Researcher: The target is a DUF3775 domain-containing protein from Alphaproteobacteria.

Target sequence: MPTINTDKVCFVVVKARELESEDEGIDADASNATDDGFVSVLTEDAFPTIRDEVSSFIEAMDVDEQIELVALMWVGRGDFAASEWGEALAQARARHEGATSTYLLGVPLLASFLEGGLAEFGESCELYAADRQ

Starting minibinder: SPYKLTKENPPLALAFDVKTKEYISLNRVYFVSEKELLEEFGKSEYLKKVKAAILKIKDGENVNFLLSEEIEASLHYKGNFIYIFVFYRN

The predicted pose of the binder on its target:
């Protein structure tokens, strides 16, 4: 059974979907740039990006949480069954090199895989999305 | 209006611009004043602890600490920003 806080996984899910929208040419940065509260800073890399936000969130997690996040993605992707959770954790730990955010953010459909992994353990991000209303 | 730190809300997420010394709410995508941050944190003690951590953190570092028995803060210094995440434990 995963021990990572489901809300932390859901934070990553939401941000990964926002990042996917940004990568498809949505003007998220332009929308932020039209916010009058931000206009005063016009030099290099003046505004935090969605990628750096979610990357920093993942890197700020404990090593054990990062390992569980990877294992959840593998379960959601079908590399391991939920009954193989211990094996998924052992493999994620064995391969851990401290660049979890780079690895995960390079995975296509990361958000869908994480949601799939949560679902295999009876969890979902539905309550998380409702609480944002 | 300010994003509120509650058990029901997603993590409070901020970026501190190390050059301008300004805070940006990542929940609202909005510059926030320290007065508004006080409203977001709910207690001046919490904001004070976060500011102390900002002063100590070095480029590339992660810092995690408790604001209270129930509330944790995680900071990551990346590029021009210190990313700040505040959330209820468990």
């Amino acid at each position: 059974m995963p021990t990572i806080n489901t809300d932390k996984v859901c934070f990553v899910v939401v941000k990964a979907r926002e990042l996917e929208s940004e990568d498809e040419g949505i003007d998220a940065d332009a929308s932020n740039a039209t916010d009058d509260g931000f206009v005063s800073v016009l030099t290099e890399d003046a505004f935090p990006t969605i990628r750096d936000e979610v990357s920093s969130f993942i890197e700020a997690m404990d090593v054990d949480e990062q390992i569980e996040l990877v294992a959840l993605m593998w379960v959601g992707r079908g590399d391991f069954a939920a009954s193989e959770w211990g094996e998924a954790l052992a493999q994620a730990r064995a391969r851990h090199e401290g660049a979890t955010s780079t690895y995960l953010l390079g995975v296509p459909l990361l958000a869908s895989f994480l949601e799939g992994g949560l679902a295999e353990f009876g969890e979902s991000c539905e309550l998380y999305a409702a609480d944002r209303q | 209006s300010p994003y509120k730190l509650t058990k029901e809300n997603p993590p409070l997420a901020l970026a501190f611009d190390v050059k301008t010394k300004e805070y940006i709410s990542l929940n609202r995508v909005y510059f926030v004043s320290e007065k508004e941050l006080l409203e977001e944190f709910g207690k001046s003690e919490y904001l004070k602890k976060v500011k102390a951590a900002i002063l100590k953190i070095k480029d590339g570092e992660n810092v995690n600490f408790l604001l209270s028995e129930e509330i944790e803060a995680s900071l990551h210094y990346k590029g021009n920003f210190i990313y700040i995440f505040v959330f209820y434990r468990n």

Modeller: Every structure and binding verdict here is computed rather than measured.

Researcher: The first round changes binder P to D at position 10, I to L at 24, L to V at 47 and Y to F at 83. Is it worth synthesizing for tighter binding?

Modeller: No, it is predicted to bind far worse. Originally, binder P10 rests on target Y128 and R132, I24 on target F47 and P48, and Y83 on target P48, D52, E53 and S56. Binder L47 makes no lasting contact. The variant has no reliable placement, and no single substitution can be blamed.

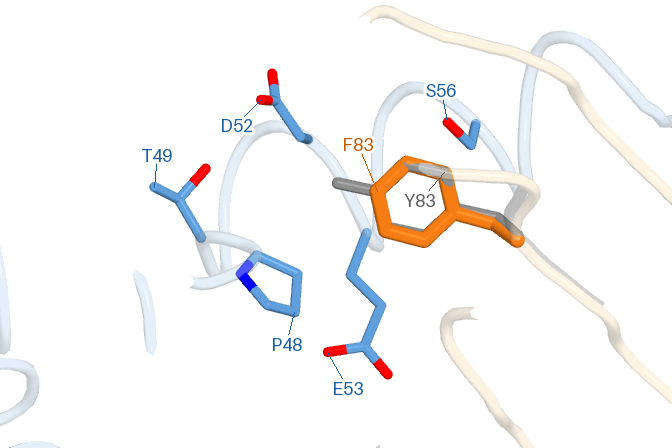
Y to F at 83 (old side chain gray, new orange), overlaid on the earlier pose near target P48, D52, E53 and S56 (blue). Here and below, any dashes link polar atoms that lie close in one sampled model; the discussion ignores those that don't recur across predictions.

Researcher: Back on the start, is binding lost with K to L at 78, F to Y at 81, F to H at 87 and N to H at 90?

Modeller: Yes, predicted binding declines sharply, leaving the pose uncertain. Leucine cannot keep binder K78's salt bridge to target D52 or hydrogen bond to S55. Binder F81, on target A46, F47 and P48, and binder F87, on target K8, both become more polar, which may also hurt.

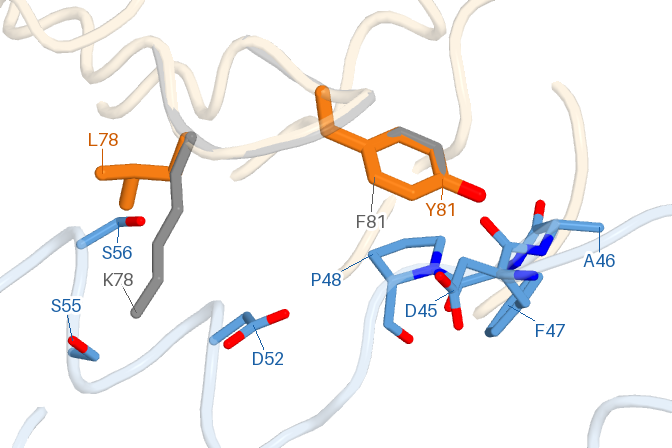
K to L at 78 and F to Y at 81, overlaid on the earlier pose near target F47, P48, D52 and S55.

Researcher: Evaluate L to Y at 26, H to L at 76, K to Y at 78 and Y to N at 83: better, worse or equivalent?

Modeller: A far worse predicted binder, with no dependable pose. It gives up binder H76's hydrogen bond to target S56, K78's charge and Y83's ring, and enlarges a residue lying against target P48 and E53. Any of these could matter.

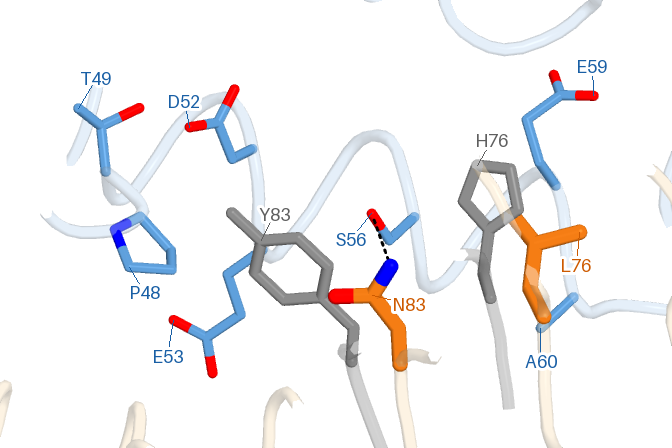
Y to N at 83 and H to L at 76, with target P48, E53, S56 and E59.

Researcher: Do P to Y at 11 and S to D at 74 make the binder stickier?

Modeller: No, much less sticky in the prediction, and its placement is unresolved. Binder P11 sits against target F11 and Y128, where tyrosine may not fit. Binder S74 only grazes target A60, and aspartate may be unwelcome near that acidic helix.

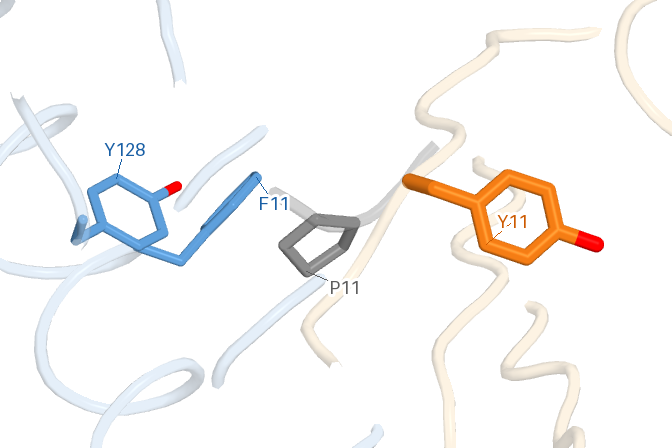
P to Y at 11, overlaid on the earlier pose near target F11 and Y128.

Researcher: Is the effect of P to W at 11 with F to M at 85 positive, negative or null?

Modeller: Strongly negative for predicted affinity. Binder F85 lies against target F11, E53, S56 and F57. Losing that ring or crowding the loop at binder position 11 could be responsible, but the new contacts are too uncertain to tell.

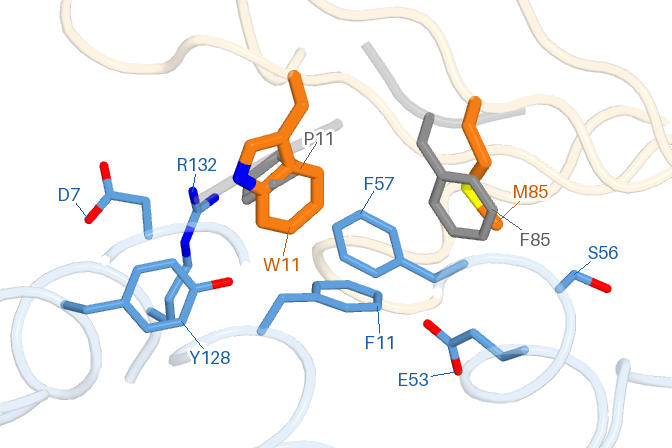
F to M at 85 and P to W at 11, with target F11, F57 and Y128.

Researcher: Is A to S at position 13 worth making for tighter binding?

Modeller: Yes, likely worth it: predicted binding is far better, and this becomes the incumbent. Serine keeps alanine's contact with target F11 and adds a hydrogen bond to target E53. The gain plausibly comes from reaching that carboxylate from the binder's first strand with little added bulk.

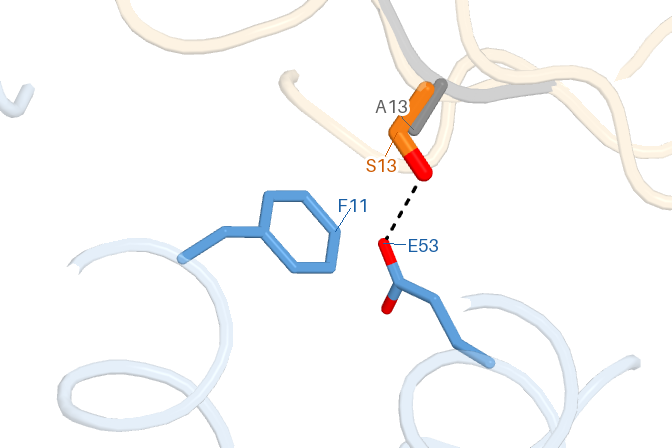
A to S at 13, with target F11 and E53.

Researcher: Does that incumbent lose binding with S to D at 13, F to I at 81, Y to F at 83 and R to L at 89?

Modeller: Yes, predicted binding falls steeply, and no trustworthy pose emerges. Aspartate would put a negative charge beside target E53, where serine donates a hydrogen bond. Repulsion is plausible, but the two binder aromatics on target P48 change too.

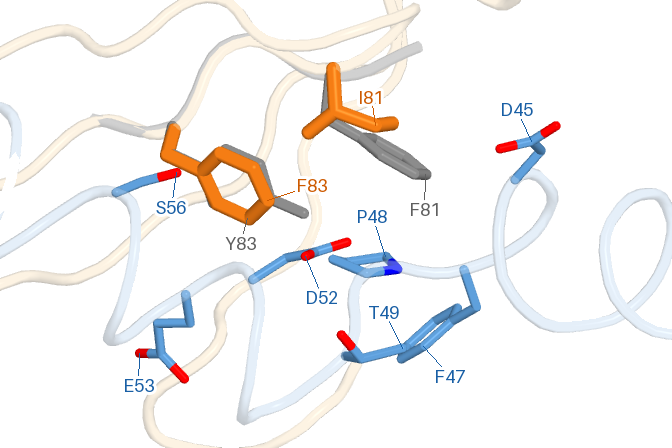
Y to F at 83 and F to I at 81, overlaid on the earlier pose near target F47, P48 and E53.

Researcher: How does N to G at position 9 rate: better, worse or equivalent?

Modeller: Far worse in predicted binding. This loop residue goes from brushing target D131 to brushing Y128, while binder P11 loses its contact with target Y128. Glycine may loosen the loop, though these small shifts hardly explain so large a drop.

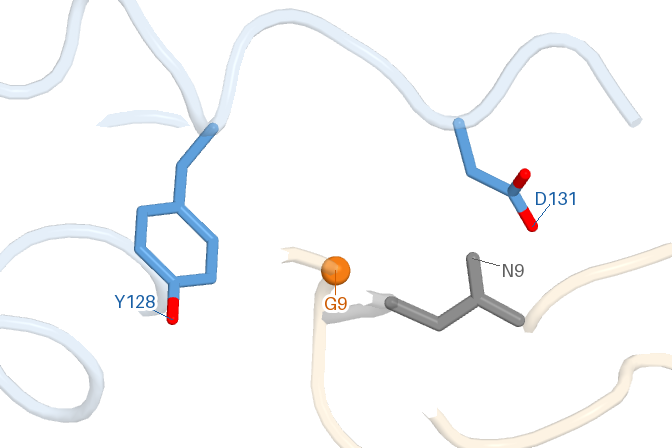
N to G at 9, with target Y128 and D131.

Researcher: Is the binder stickier with S to R at 13 and S to L at 74?

Modeller: Yes, it is predicted to be stickier, and both substitutions carry forward. Binder R13 still touches target F11 and forms a salt bridge with E53, although close to the target's positive K15. On the fifth strand, leucine reaches target K8, A60 and M61, where serine only skims A60. Binder F87 gains target D7 and F57, while binder N62 loses its hydrogen bond to the backbone of target E59. Either substitution could supply the gain.

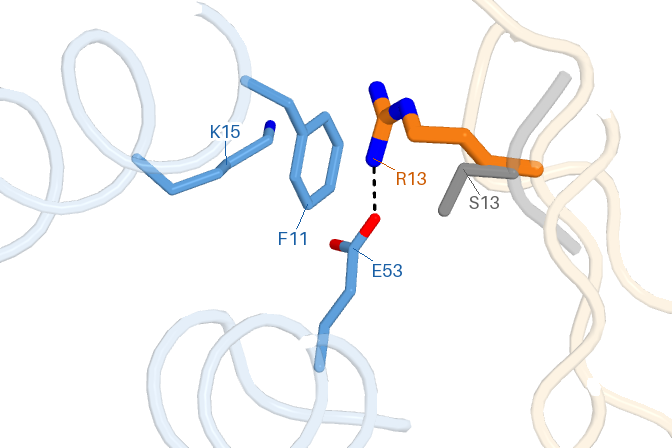
S to R at 13, with target F11, K15 and E53.

Researcher: What do R to H at 13 and I to F at 24 do to affinity?

Modeller: The predicted effect is strongly negative. Histidine stays on target F11 but trades the E53 salt bridge for a hydrogen bond. Phenylalanine touches target F47 and P48 as isoleucine does, yet binder V29 loses target F47. Either ring may fit awkwardly, and regaining binder N62's hydrogen bond does not compensate.

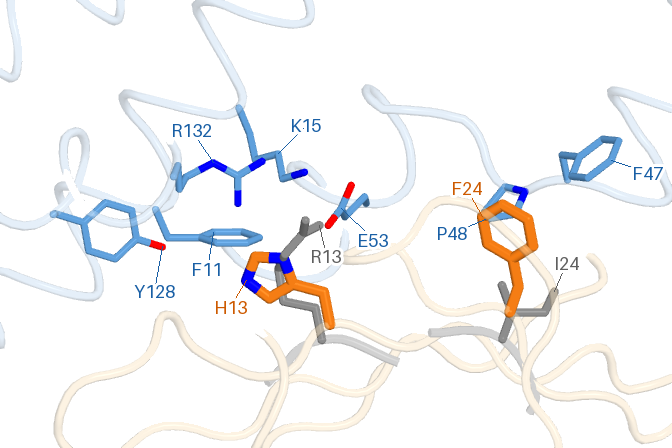
R to H at 13 and I to F at 24, with target F11, F47, P48 and E53.

Researcher: Would Y to R at position 30 be worth synthesizing?

Modeller: Probably not; predicted binding looks unchanged, so the incumbent stays. Tyrosine has no persistent target contact, and arginine only grazes target F47. Binder P11 again loses target Y128, suggesting that this contact is dispensable.

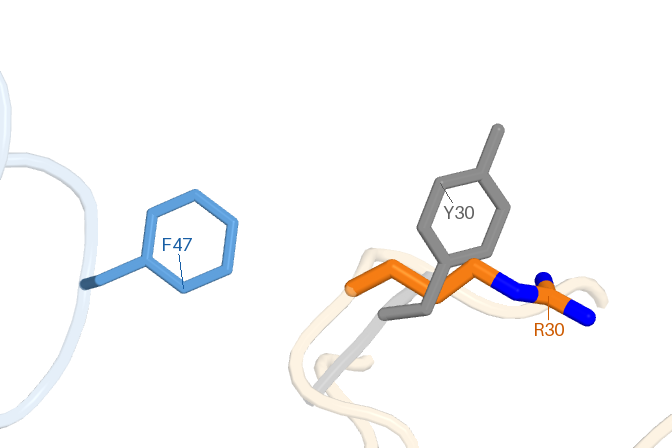
Y to R at 30, with target F47.

Researcher: Is binding lost with F to Y at 87 and Y to S at 88?

Modeller: Yes, modelled binding drops greatly. Binder Y87 retains target D7, K8 and F57 but loses F11, perhaps because its hydroxyl suits that nonpolar spot poorly. Hydrogen bonds to target N5 disappear from both the binder's backbone at 88 and its N90, and binder L74 leaves target K8. The two substitutions' effects cannot be separated.

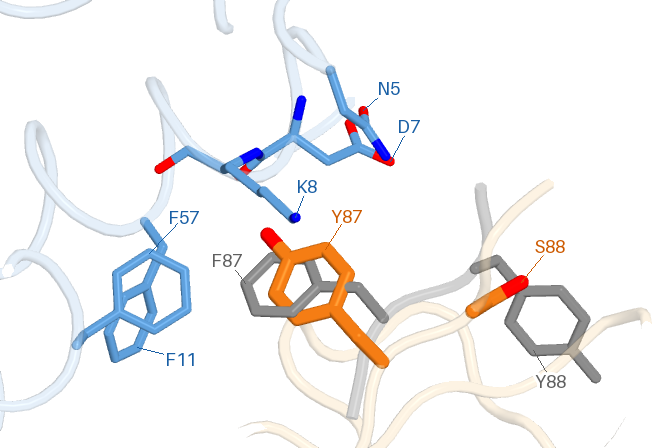
F to Y at 87 and Y to S at 88, with target N5, K8, F11 and F57.

Researcher: Evaluate L to W at 74 with R to L at 89.

Modeller: A far worse binder, by prediction. Tryptophan adds target F57 and E65 to leucine's contacts, but binder E72 loses its salt bridge to target K8, and binder N62 leaves target A60. The large ring may displace its neighbours. However, binder position 89 also loses a positive charge and a faint touch on target N5.

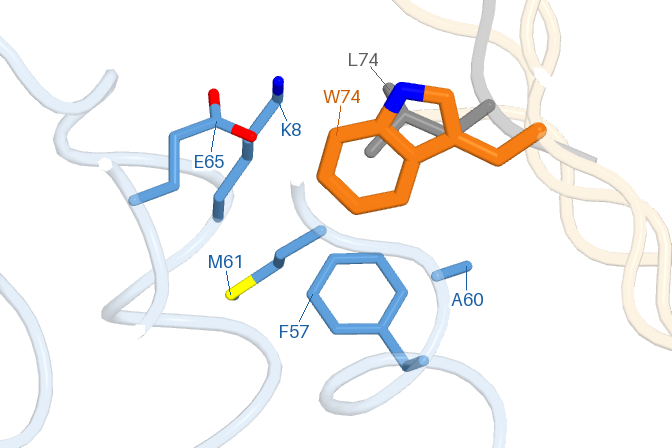
L to W at 74, with target K8, F57, A60, M61 and E65.

Researcher: Does F to L at position 85 make it stickier?

Modeller: No, it is predicted to be much less sticky. Leucine keeps target F11 and F57 but no longer reaches E53 or S56, and binder L74 shifts from target K8 to F57. This lone substitution suggests that the site needs a broad, flat ring as well as hydrophobicity.

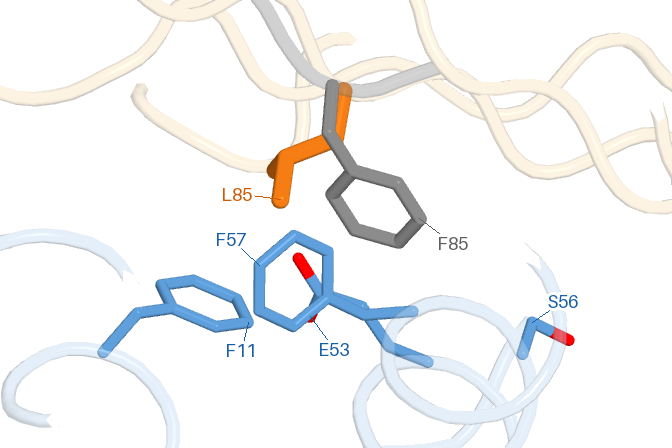
F to L at 85, with target F11, E53, S56 and F57.

Researcher: Take R to S at 13, V to G at 29, Y to R at 30 and L to M at 74. Positive, negative or null?

Modeller: Positive for predicted affinity, so all four enter the incumbent. Methionine keeps target K8, A60 and M61 and adds F57, perhaps because its flexible chain reaches further. Serine hydrogen-bonds to target E53 without placing a positive charge near K15. Binder G29 gives up valine's packing and, like R30, merely brushes target F47. Binder K78 loses its hydrogen bond to target S55, and binder F85 its contact with target E53. This round cannot assign individual credit.

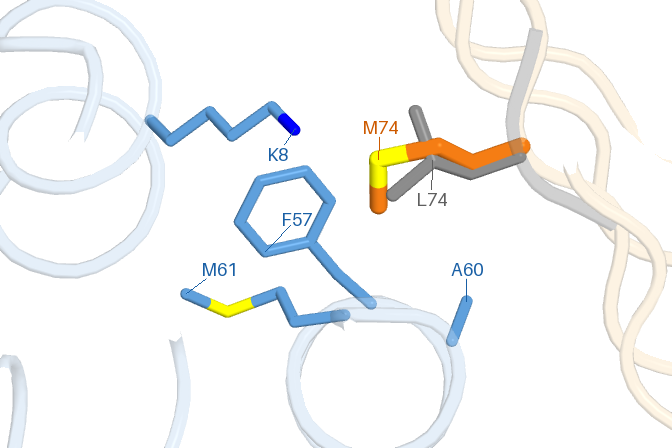
L to M at 74, with target K8, F57, A60 and M61.

Researcher: Is N to K at position 9 worth making for tighter binding?

Modeller: Probably not; expected binding is about the same, and asparagine stays. Neither side chain holds a steady contact with the target, though binder P11 picks up target F11.

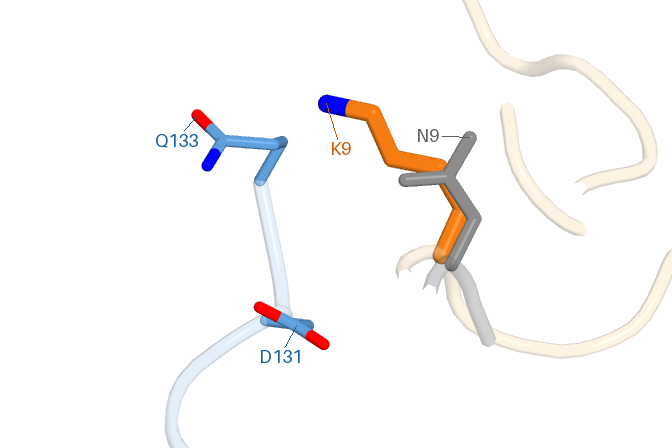
N to K at 9, with target D131 and Q133.

Researcher: Which design is best overall, and what does this target want?

Modeller: The incumbent, predicted to bind far better than the start, with a confidently modelled interface. It carries A to S at 13, V to G at 29, Y to R at 30 and S to M at 74.

Final sequence: SPYKLTKENPPLSLAFDVKTKEYISLNRGRFVSEKELLEEFGKSEYLKKVKAAILKIKDGENVNFLLSEEIEAMLHYKGNFIYIFVFYRN

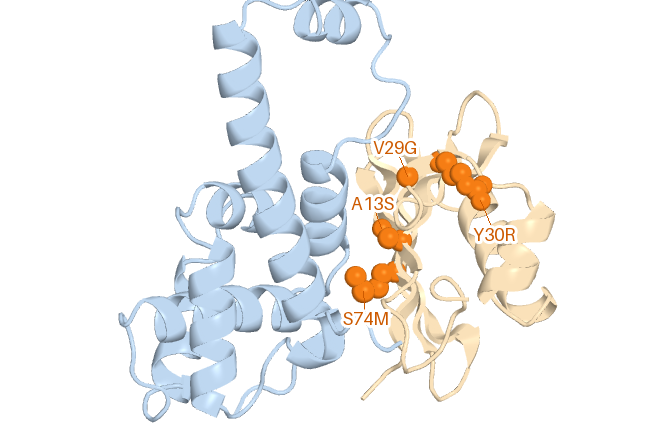
The final complex, with the target pale blue, the binder pale orange and side chains differing from the start as orange spheres.

Modeller: The predictions favor an aromatic face on the binder's sixth strand: F81 and Y83 around target P48, and F85 and F87 on target F11 and F57. Of these, only F85 is tested alone. Beside them, binder I24 and L26 cover target P48, binder H76 hydrogen-bonds to target S56, and binder E72 pairs with target K8.

At binder position 13, they favor a partner for target E53, most clearly serine, with arginine also workable. At 74, both improved combinations place a medium-sized hydrophobic chain, leucine or methionine, against target A60 and M61. They argue against leucine at 85 and glycine at 9 and, less certainly because other substitutions come along, against aspartate at 13 or 74, tryptophan at 74, more polar rings at 87 and bulky rings at 11.